Shaping a minibinder against ribonuclease VapC

The binder covers a mostly helical surface of ribonuclease VapC from Arcanobacterium, where aromatic and aliphatic side chains lie among charged and polar ones. It is a 64-residue miniprotein that lays two helices across this patch. All structures and outcomes here are computed, with no measurement behind them.

Target sequence: MKYLLDTNVISALRRPEKNQSVFDWAKNIPPEDTYICSLTAAEIGRGIKAIAAKDELQARVLTQWFEGQVLPAFSGRILSFDLDAALIFRNFEVPAKAPIDDAYIAAIAQAHGLTVVSRNTKHFLPLGIDVVSP

Starting binder: DEDEELKKRLRKEYRKSYRFFKKEAKKDKDNKRSISMWASLFGGPDFDFDDDFDDDDEDDFFDR

Predicted structure:
Amino acid sequence: MKYLLDTNVISALRRPEKNQSVFDWAKNIPPEDTYICSLTAAEIGRGIKAIAAKDELQARVLTQWFEGQVLPAFSGRILSFDLDAALIFRNFEVPAKAPIDDAYIAAIAQAHGLTVVSRNTKHFLPLGIDVVSP
Amino acid sequence: DEDEELKKRLRKEYRKSYRFFKKEAKKDKDNKRSISMWASLFGGPDFDFDDDFDDDDEDDFFDR
């Protein structure tokens, strides 16, 4: 089975000692069976930018983690929102039933036959897609 | 120096995650390979931790 990891799961793997439920899930999964989408990469980058306004050193630490670890770790496994995903996305009832940003992620996952992994499964369940909590 | 402060913070932050992955790989024989693969990808940049790891044999002390 192959998985699309949402932002909160990726962030948690940076500190597995503080996020043991995510680690316990991940230890059973080969990293090569995991994917992220470009929207998650954008979300992480925007989050780092927001941190830079308050703590520039921490933003530099997180940039090194993101660019030096996350992006290389998922090289070849970072998926874009393309036409196939768009034709799935158009059928989701958003924003009425789920956050629109999560619907973009869900559409990408469904276009590639992936299960979404999120600590916030309630955001995905109304969309009728495969989702698990770590 | 700001570059030296960054390097110091990076080493401190990644040491905790790397040590956690390493200890869990020793405890969980069934998942050792997977845990080691995650450690190599998320356990930090290639810092020289050799000075820090010379004392890590403590993990075997109590046969936990």
């Amino acid at each position: 089975m192959k998985y699309l990891l949402d932002t909160n799961v990726i962030s948690a793997l940076r500190r597995p000692e503080k996020n043991q439920s995510v680690f316990d899930w991940a230890k059973n999964i080969p990293p090569e069976d995991t994917y992220i989408c470009s929207l998650t990469a954008a979300e992480i980058g925007r989050g780092i930018k927001a941190i830079a306004a308050k703590d520039e050193l921490q933003a530099r630490v997180l940039t090194q983690w993101f660019e030096g670890q996350v992006l290389p770790a998922f090289s070849g496994r970072i998926l874009s929102f393309d036409l196939d995903a768009a034709l799935i996305f158009r059928n989701f009832e958003v924003p009425a039933k789920a956050p629109i940003d999560d619907a973009y992620i869900a559409a990408i996952a469904q276009a590639h036959g992936l299960t979404v992994v999120s600590r916030n499964t309630k955001h995905f369940l109304p969309l009728g897609i495969d989702v698990v909590s770590p | 120096d700001e570059d030296e402060e960054l390097k110091k913070r990076l080493r401190k932050e990644y040491r905790k995650s790397y040590r956690f992955f390493k200890k869990e790989a020793k405890k969980d024989k069934d998942n050792k390979r997977s845990i080691s693969m995650w450690a190599s990808l998320f356990g930090g940049p290639d810092f020289d931790f050799d000075d820090d790891f010379d004392d890590d044999d403590e993990d075997d002390f109590f046969d936990r």

Trial 1 changes binder Leu6 to Phe, Tyr14 to Gln, Glu24 to Arg and Ile35 to Trp, which sharply lowers predicted binding. Originally, Leu6 rests on target Leu57, Arg60 and Val61, Tyr14 meets Gln64 and Trp65, and Glu24 and Ile35 touch Phe23. The variant cannot be placed reliably, so the cause is unclear.

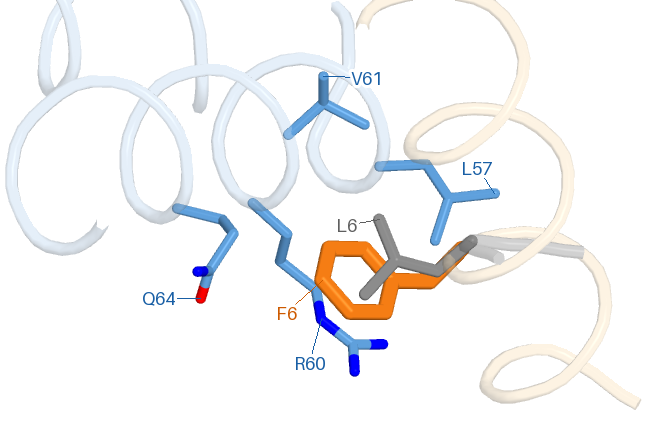
Leu6 to Phe, old side chain gray and new orange, with target Leu57, Arg60, Val61 and Gln64 in blue. The close-ups each come from a single predicted structure, whose polar contacts are dashed; the discussion ignores those that don't recur across predictions.

Trial 2, with Glu2 to Gln, Tyr14 to Ser, Lys16 to Tyr and Gly44 to Asn, is predicted to associate about as readily as the running best. Tyr16 replaces a like-charge approach to target Arg15 with packing, perhaps offsetting Tyr14's lost contacts. The starting design stays.

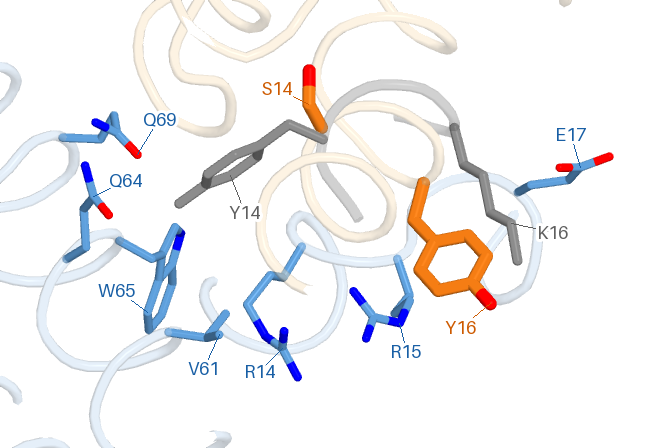
Lys16 to Tyr and Tyr14 to Ser, with target Arg15, Gln64 and Trp65.

If the binder takes on Glu2 to Ala, Arg9 to Asn, Phe21 to Ile and Met37 to Gly in trial 3, its predicted engagement is impaired. Asn9 loses target Gln58 and Val61, Ile21 loses Phe23, and Gly37 hardly reaches Pro31. The smaller side chains probably leave these patches poorly covered.

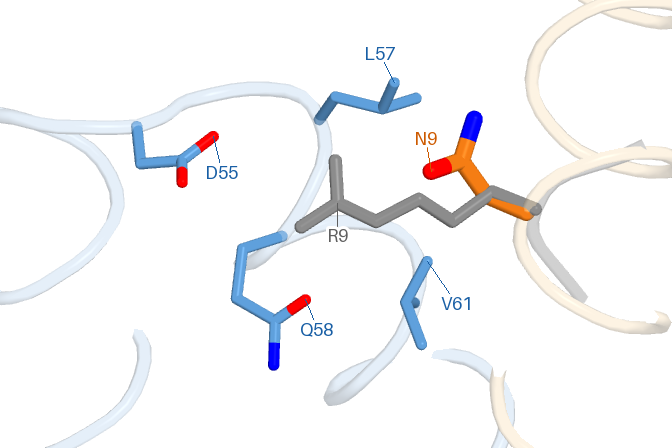
Arg9 to Asn, with target Leu57, Gln58 and Val61.

In trial 4, the binder bearing Glu2 to Leu and Ser34 to Asp is predicted to underperform the running best, and its placement is uncertain. Ser34 hydrogen-bonds to the backbone of target Lys27 and Ile29. A carboxylate cannot donate such bonds, which may contribute.

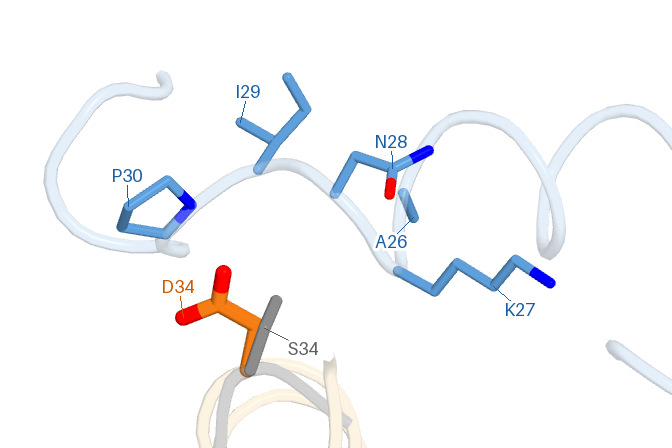
Ser34 to Asp, with target Lys27, Asn28 and Ile29.

In trial 5, changing Phe21 to Tyr and Glu24 to Gln raises predicted binding. Tyr21 keeps the ring against target Pro16 and Phe23 and adds a hydrogen bond to the Leu13 backbone. Gln24 touches Phe23 as before, so the new hydroxyl is the likelier contributor. Both substitutions carry forward.

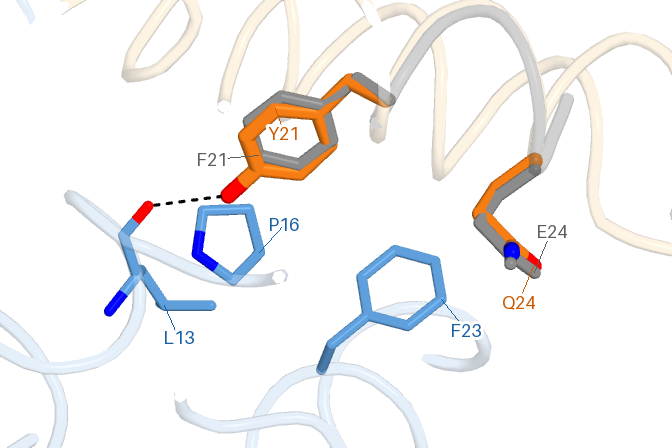
Phe21 to Tyr and Glu24 to Gln, with target Leu13, Pro16 and Phe23.

Trial 6, with Glu13 to Tyr and Lys16 to Ser, is expected to associate less readily than the running best. Tyr13 gains packing against target Leu62 and Trp65, and Ser16 hydrogen-bonds to target Glu17. However, Glu13's salt bridge to target Arg14 becomes an ordinary hydrogen bond, suggesting that charge pairing outweighs the added bulk.

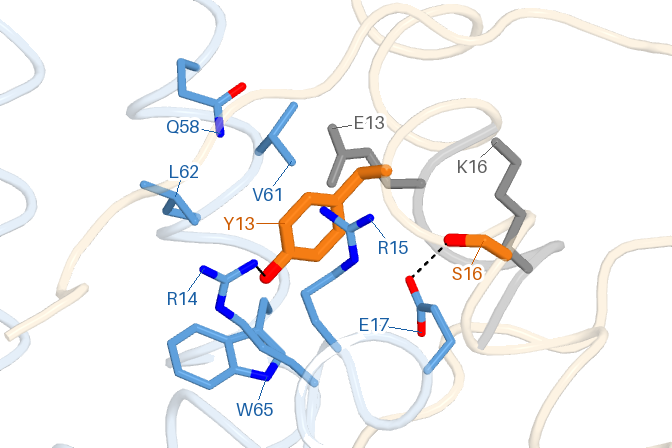
Glu13 to Tyr and Lys16 to Ser, with target Arg14, Glu17 and Trp65.

If the binder adopts Glu13 to Asp, Tyr14 to Asp, Ser17 to Arg and Tyr21 to Arg in trial 7, modelled engagement is severely impaired, with no dependable pose. Ser17 and Tyr21 both lie against target Pro16, a nonpolar ring that may accommodate long, charged replacements poorly.

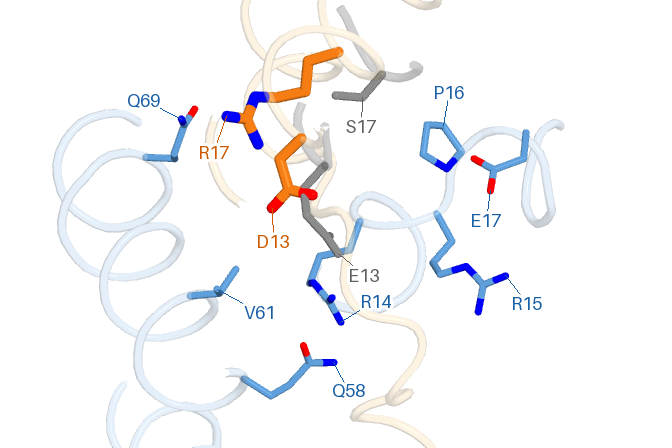
Glu13 to Asp and Ser17 to Arg, with target Arg14, Arg15 and Pro16.

In trial 8, the binder bearing Leu10 to Met, Tyr14 to Phe, Ser34 to Arg and Ser40 to Glu is predicted to outperform the running best. Met10 retains target Val61 and Gln64, while Phe14 trades a hydrogen bond to Gln64 for packing against Arg14 and Trp65. Arg34 still bonds to the target backbone and stretches along Lys27 through Pro30, and Glu40 makes a backbone hydrogen bond with target Gln69. All four carry forward, their individual effects unresolved.

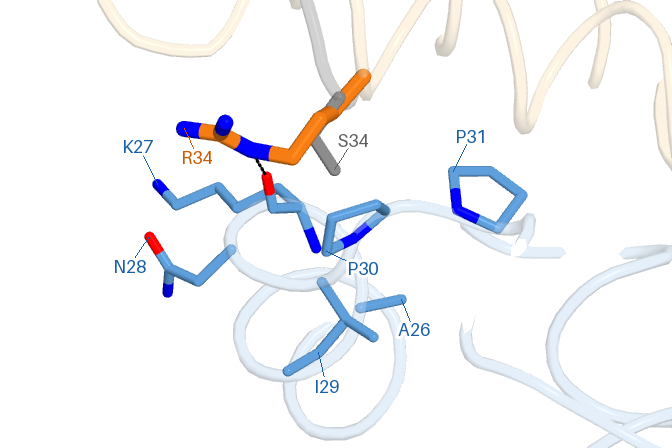
Ser34 to Arg, with target Ala26 through Pro31.

In trial 9, changing Ser17 to Lys and Phe20 to Lys greatly lowers predicted binding and leaves no trustworthy pose. Phe20 spans target Pro16, Glu17, Gln20 and Phe23, and Ser17 also touches Pro16. Flexible, charged lysines probably cannot reproduce that fit.

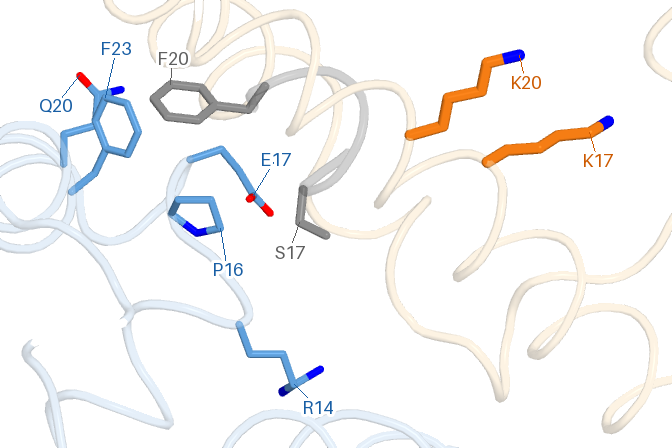
Phe20 to Lys and Ser17 to Lys, overlaid on the earlier pose, with target Pro16 and Phe23.

Trial 10, with Glu13 to Asp, Lys16 to Pro, Trp38 to Leu and Leu41 to Ala, is predicted to associate more readily than the running best. Asp13 preserves the salt bridge to target Arg14, and binder Pro16 still touches target Glu17. Leu38 gives up tryptophan's broad packing and backbone hydrogen bonds to sit on target Phe23, Ala26 and Lys27, while Ala41 only grazes the surface. These contacts do not explain the gain. All four substitutions are kept.

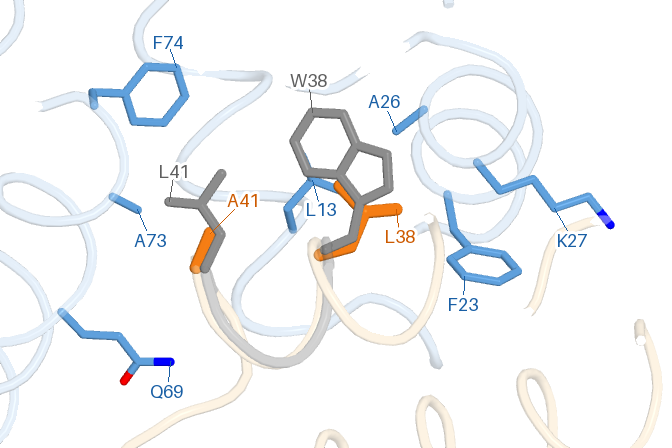
Trp38 to Leu and Leu41 to Ala, with target Phe23, Ala26, Lys27 and Ala73.

If the binder takes on Glu5 to Arg and Asp56 to Glu in trial 11, predicted engagement is roughly preserved. Position 5 merely brushes target Leu57 with either charge, and position 56 makes no lasting contact. Neither substitution is kept.

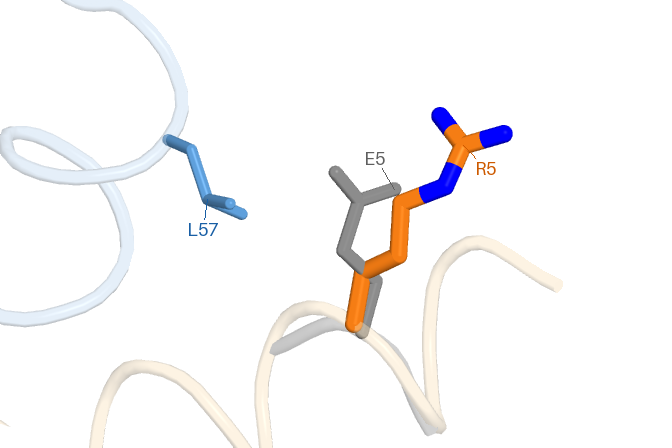
Glu5 to Arg, with target Leu57.

In trial 12, the binder bearing Ala41 to Ser and Gly44 to Pro is predicted to fall far below the running best. The binder shifts, losing Gly44's backbone hydrogen bond to target Gln69, Tyr21's bond to target Leu13 and Phe14's packing against target Arg14. Small local changes can evidently disturb distant contacts.

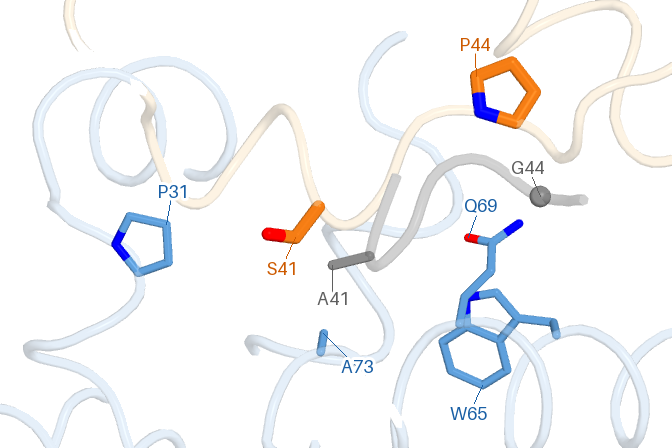
Ala41 to Ser and Gly44 to Pro, with target Pro31, Gln69 and Ala73.

In trial 13, changing Gln24 to Lys, Asn31 to Ala, Gly44 to Pro and Phe47 to Val keeps predicted binding about steady, and the running best stays. Lys24 still touches target Phe23, and this time Pro44 retains the backbone bond to target Gln69. That points to Ser41, alone or combined with proline, as the previous trial's problem.

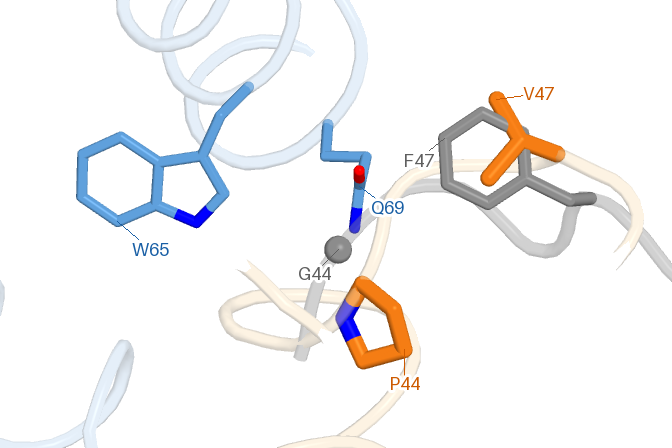
Gly44 to Pro and Phe47 to Val, with target Trp65 and Gln69.

Trial 14, with Leu6 to Tyr, Arg9 to His, Asp13 to Glu and Gln24 to Met, is expected to associate about as readily as the running best. His9 loses a salt bridge to target Asp55 but holds Leu57, Gln58 and Val61. The other replacements keep their partners, which plausibly explains the tie. None carries forward.

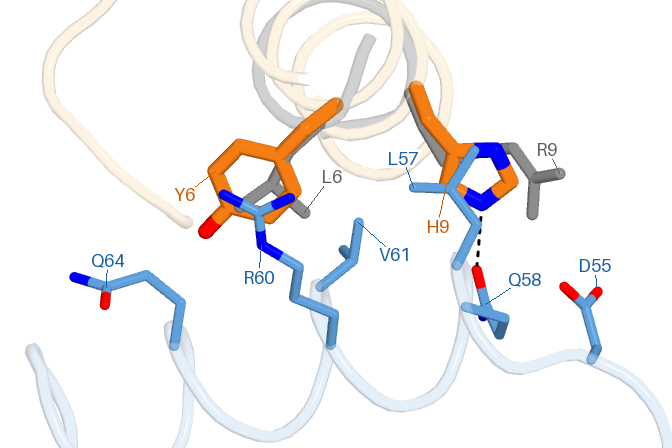
Arg9 to His and Leu6 to Tyr, with target Asp55, Leu57, Gln58 and Val61.

If the binder adopts Glu5 to Arg, Leu6 to Ala, Glu40 to Gln and Gly44 to Asp in trial 15, computed engagement is badly impaired. The pose moves, Ala6 no longer reaches target Leu57, Arg60 or Val61, and positions 40 and 44 lose their backbone bonds to target Gln69. Either loss could matter.

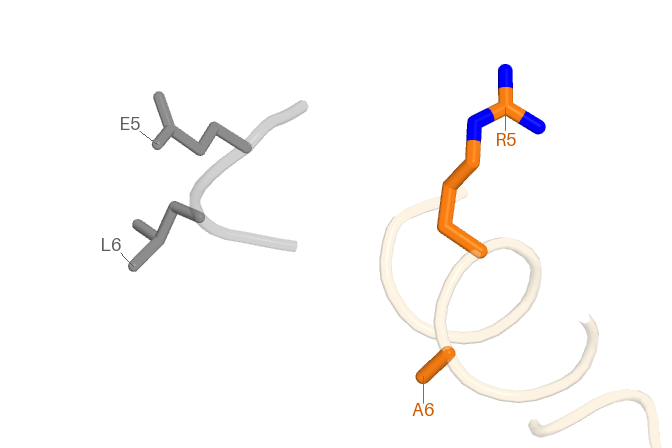
Leu6 to Ala and Glu5 to Arg, with the old binder overlaid on the new pose and no target residue near enough to draw.

In trial 16, the binder bearing Arg9 to Tyr, Met37 to Leu, Ala41 to Arg and Pro45 to Leu is predicted to perform far worse than the running best. Arginine may be too large and polar where Ala41 skims target Trp65, Val70 and Ala73, although without a credible pose this remains a guess.

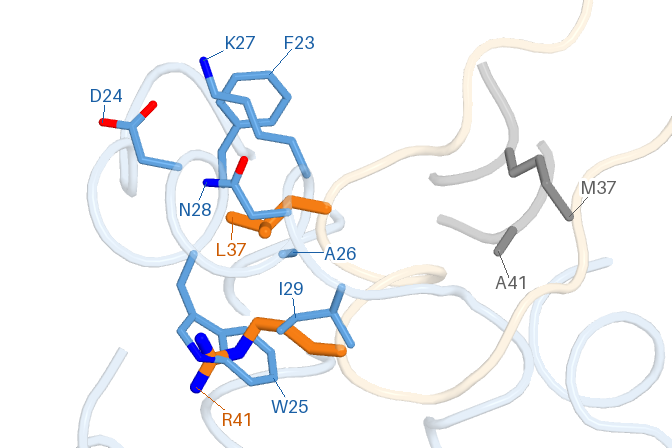
Ala41 to Arg and Met37 to Leu, overlaid on the earlier pose, with target Phe23 through Ile29.

The best design overall comes from trial 10 and includes the substitutions of trials 5 and 8. Its predicted interface is confident and far better than the starting one.

Final binder: DEDEELKKRMRKDFRPSYRFYKKQAKKDKDNKRRISMLAEAFGGPDFDFDDDFDDDDEDDFFDR

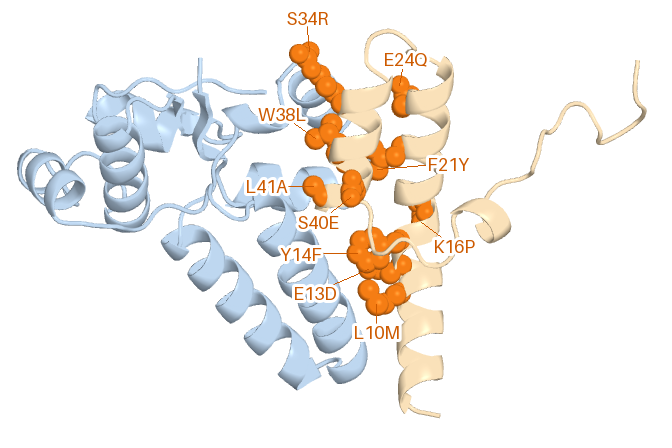
The final complex, with the target pale blue, the binder pale orange and the substituted side chains as orange spheres.

Along the binder's first helix, the predictions favor substantial side chains at positions 6, 9 and 10 around target Val61, and an acid of either length at 13 facing target Arg14. They also favor aromatic rings, with Phe14 against target Trp65, and Phe20 and Tyr21 over target Pro16 and Phe23, where the tyrosine also reaches the Leu13 backbone.

In the second helix, the favored design places a hydrogen-bond donor at 34 and nonpolar residues at 35, 37 and 38 along the target stretch from Phe23 to Pro31. Binder Phe42, never varied, sits against target Ile10, Leu13, Val70 and Phe74, and the backbone at 40 and 44 bonds to target Gln69. Because substitutions come in groups, the cautions are tentative: the predictions disfavor long positive side chains at 17, 20 and 21, aspartate at 34, serine or arginine at 41, and trimming position 6 to alanine.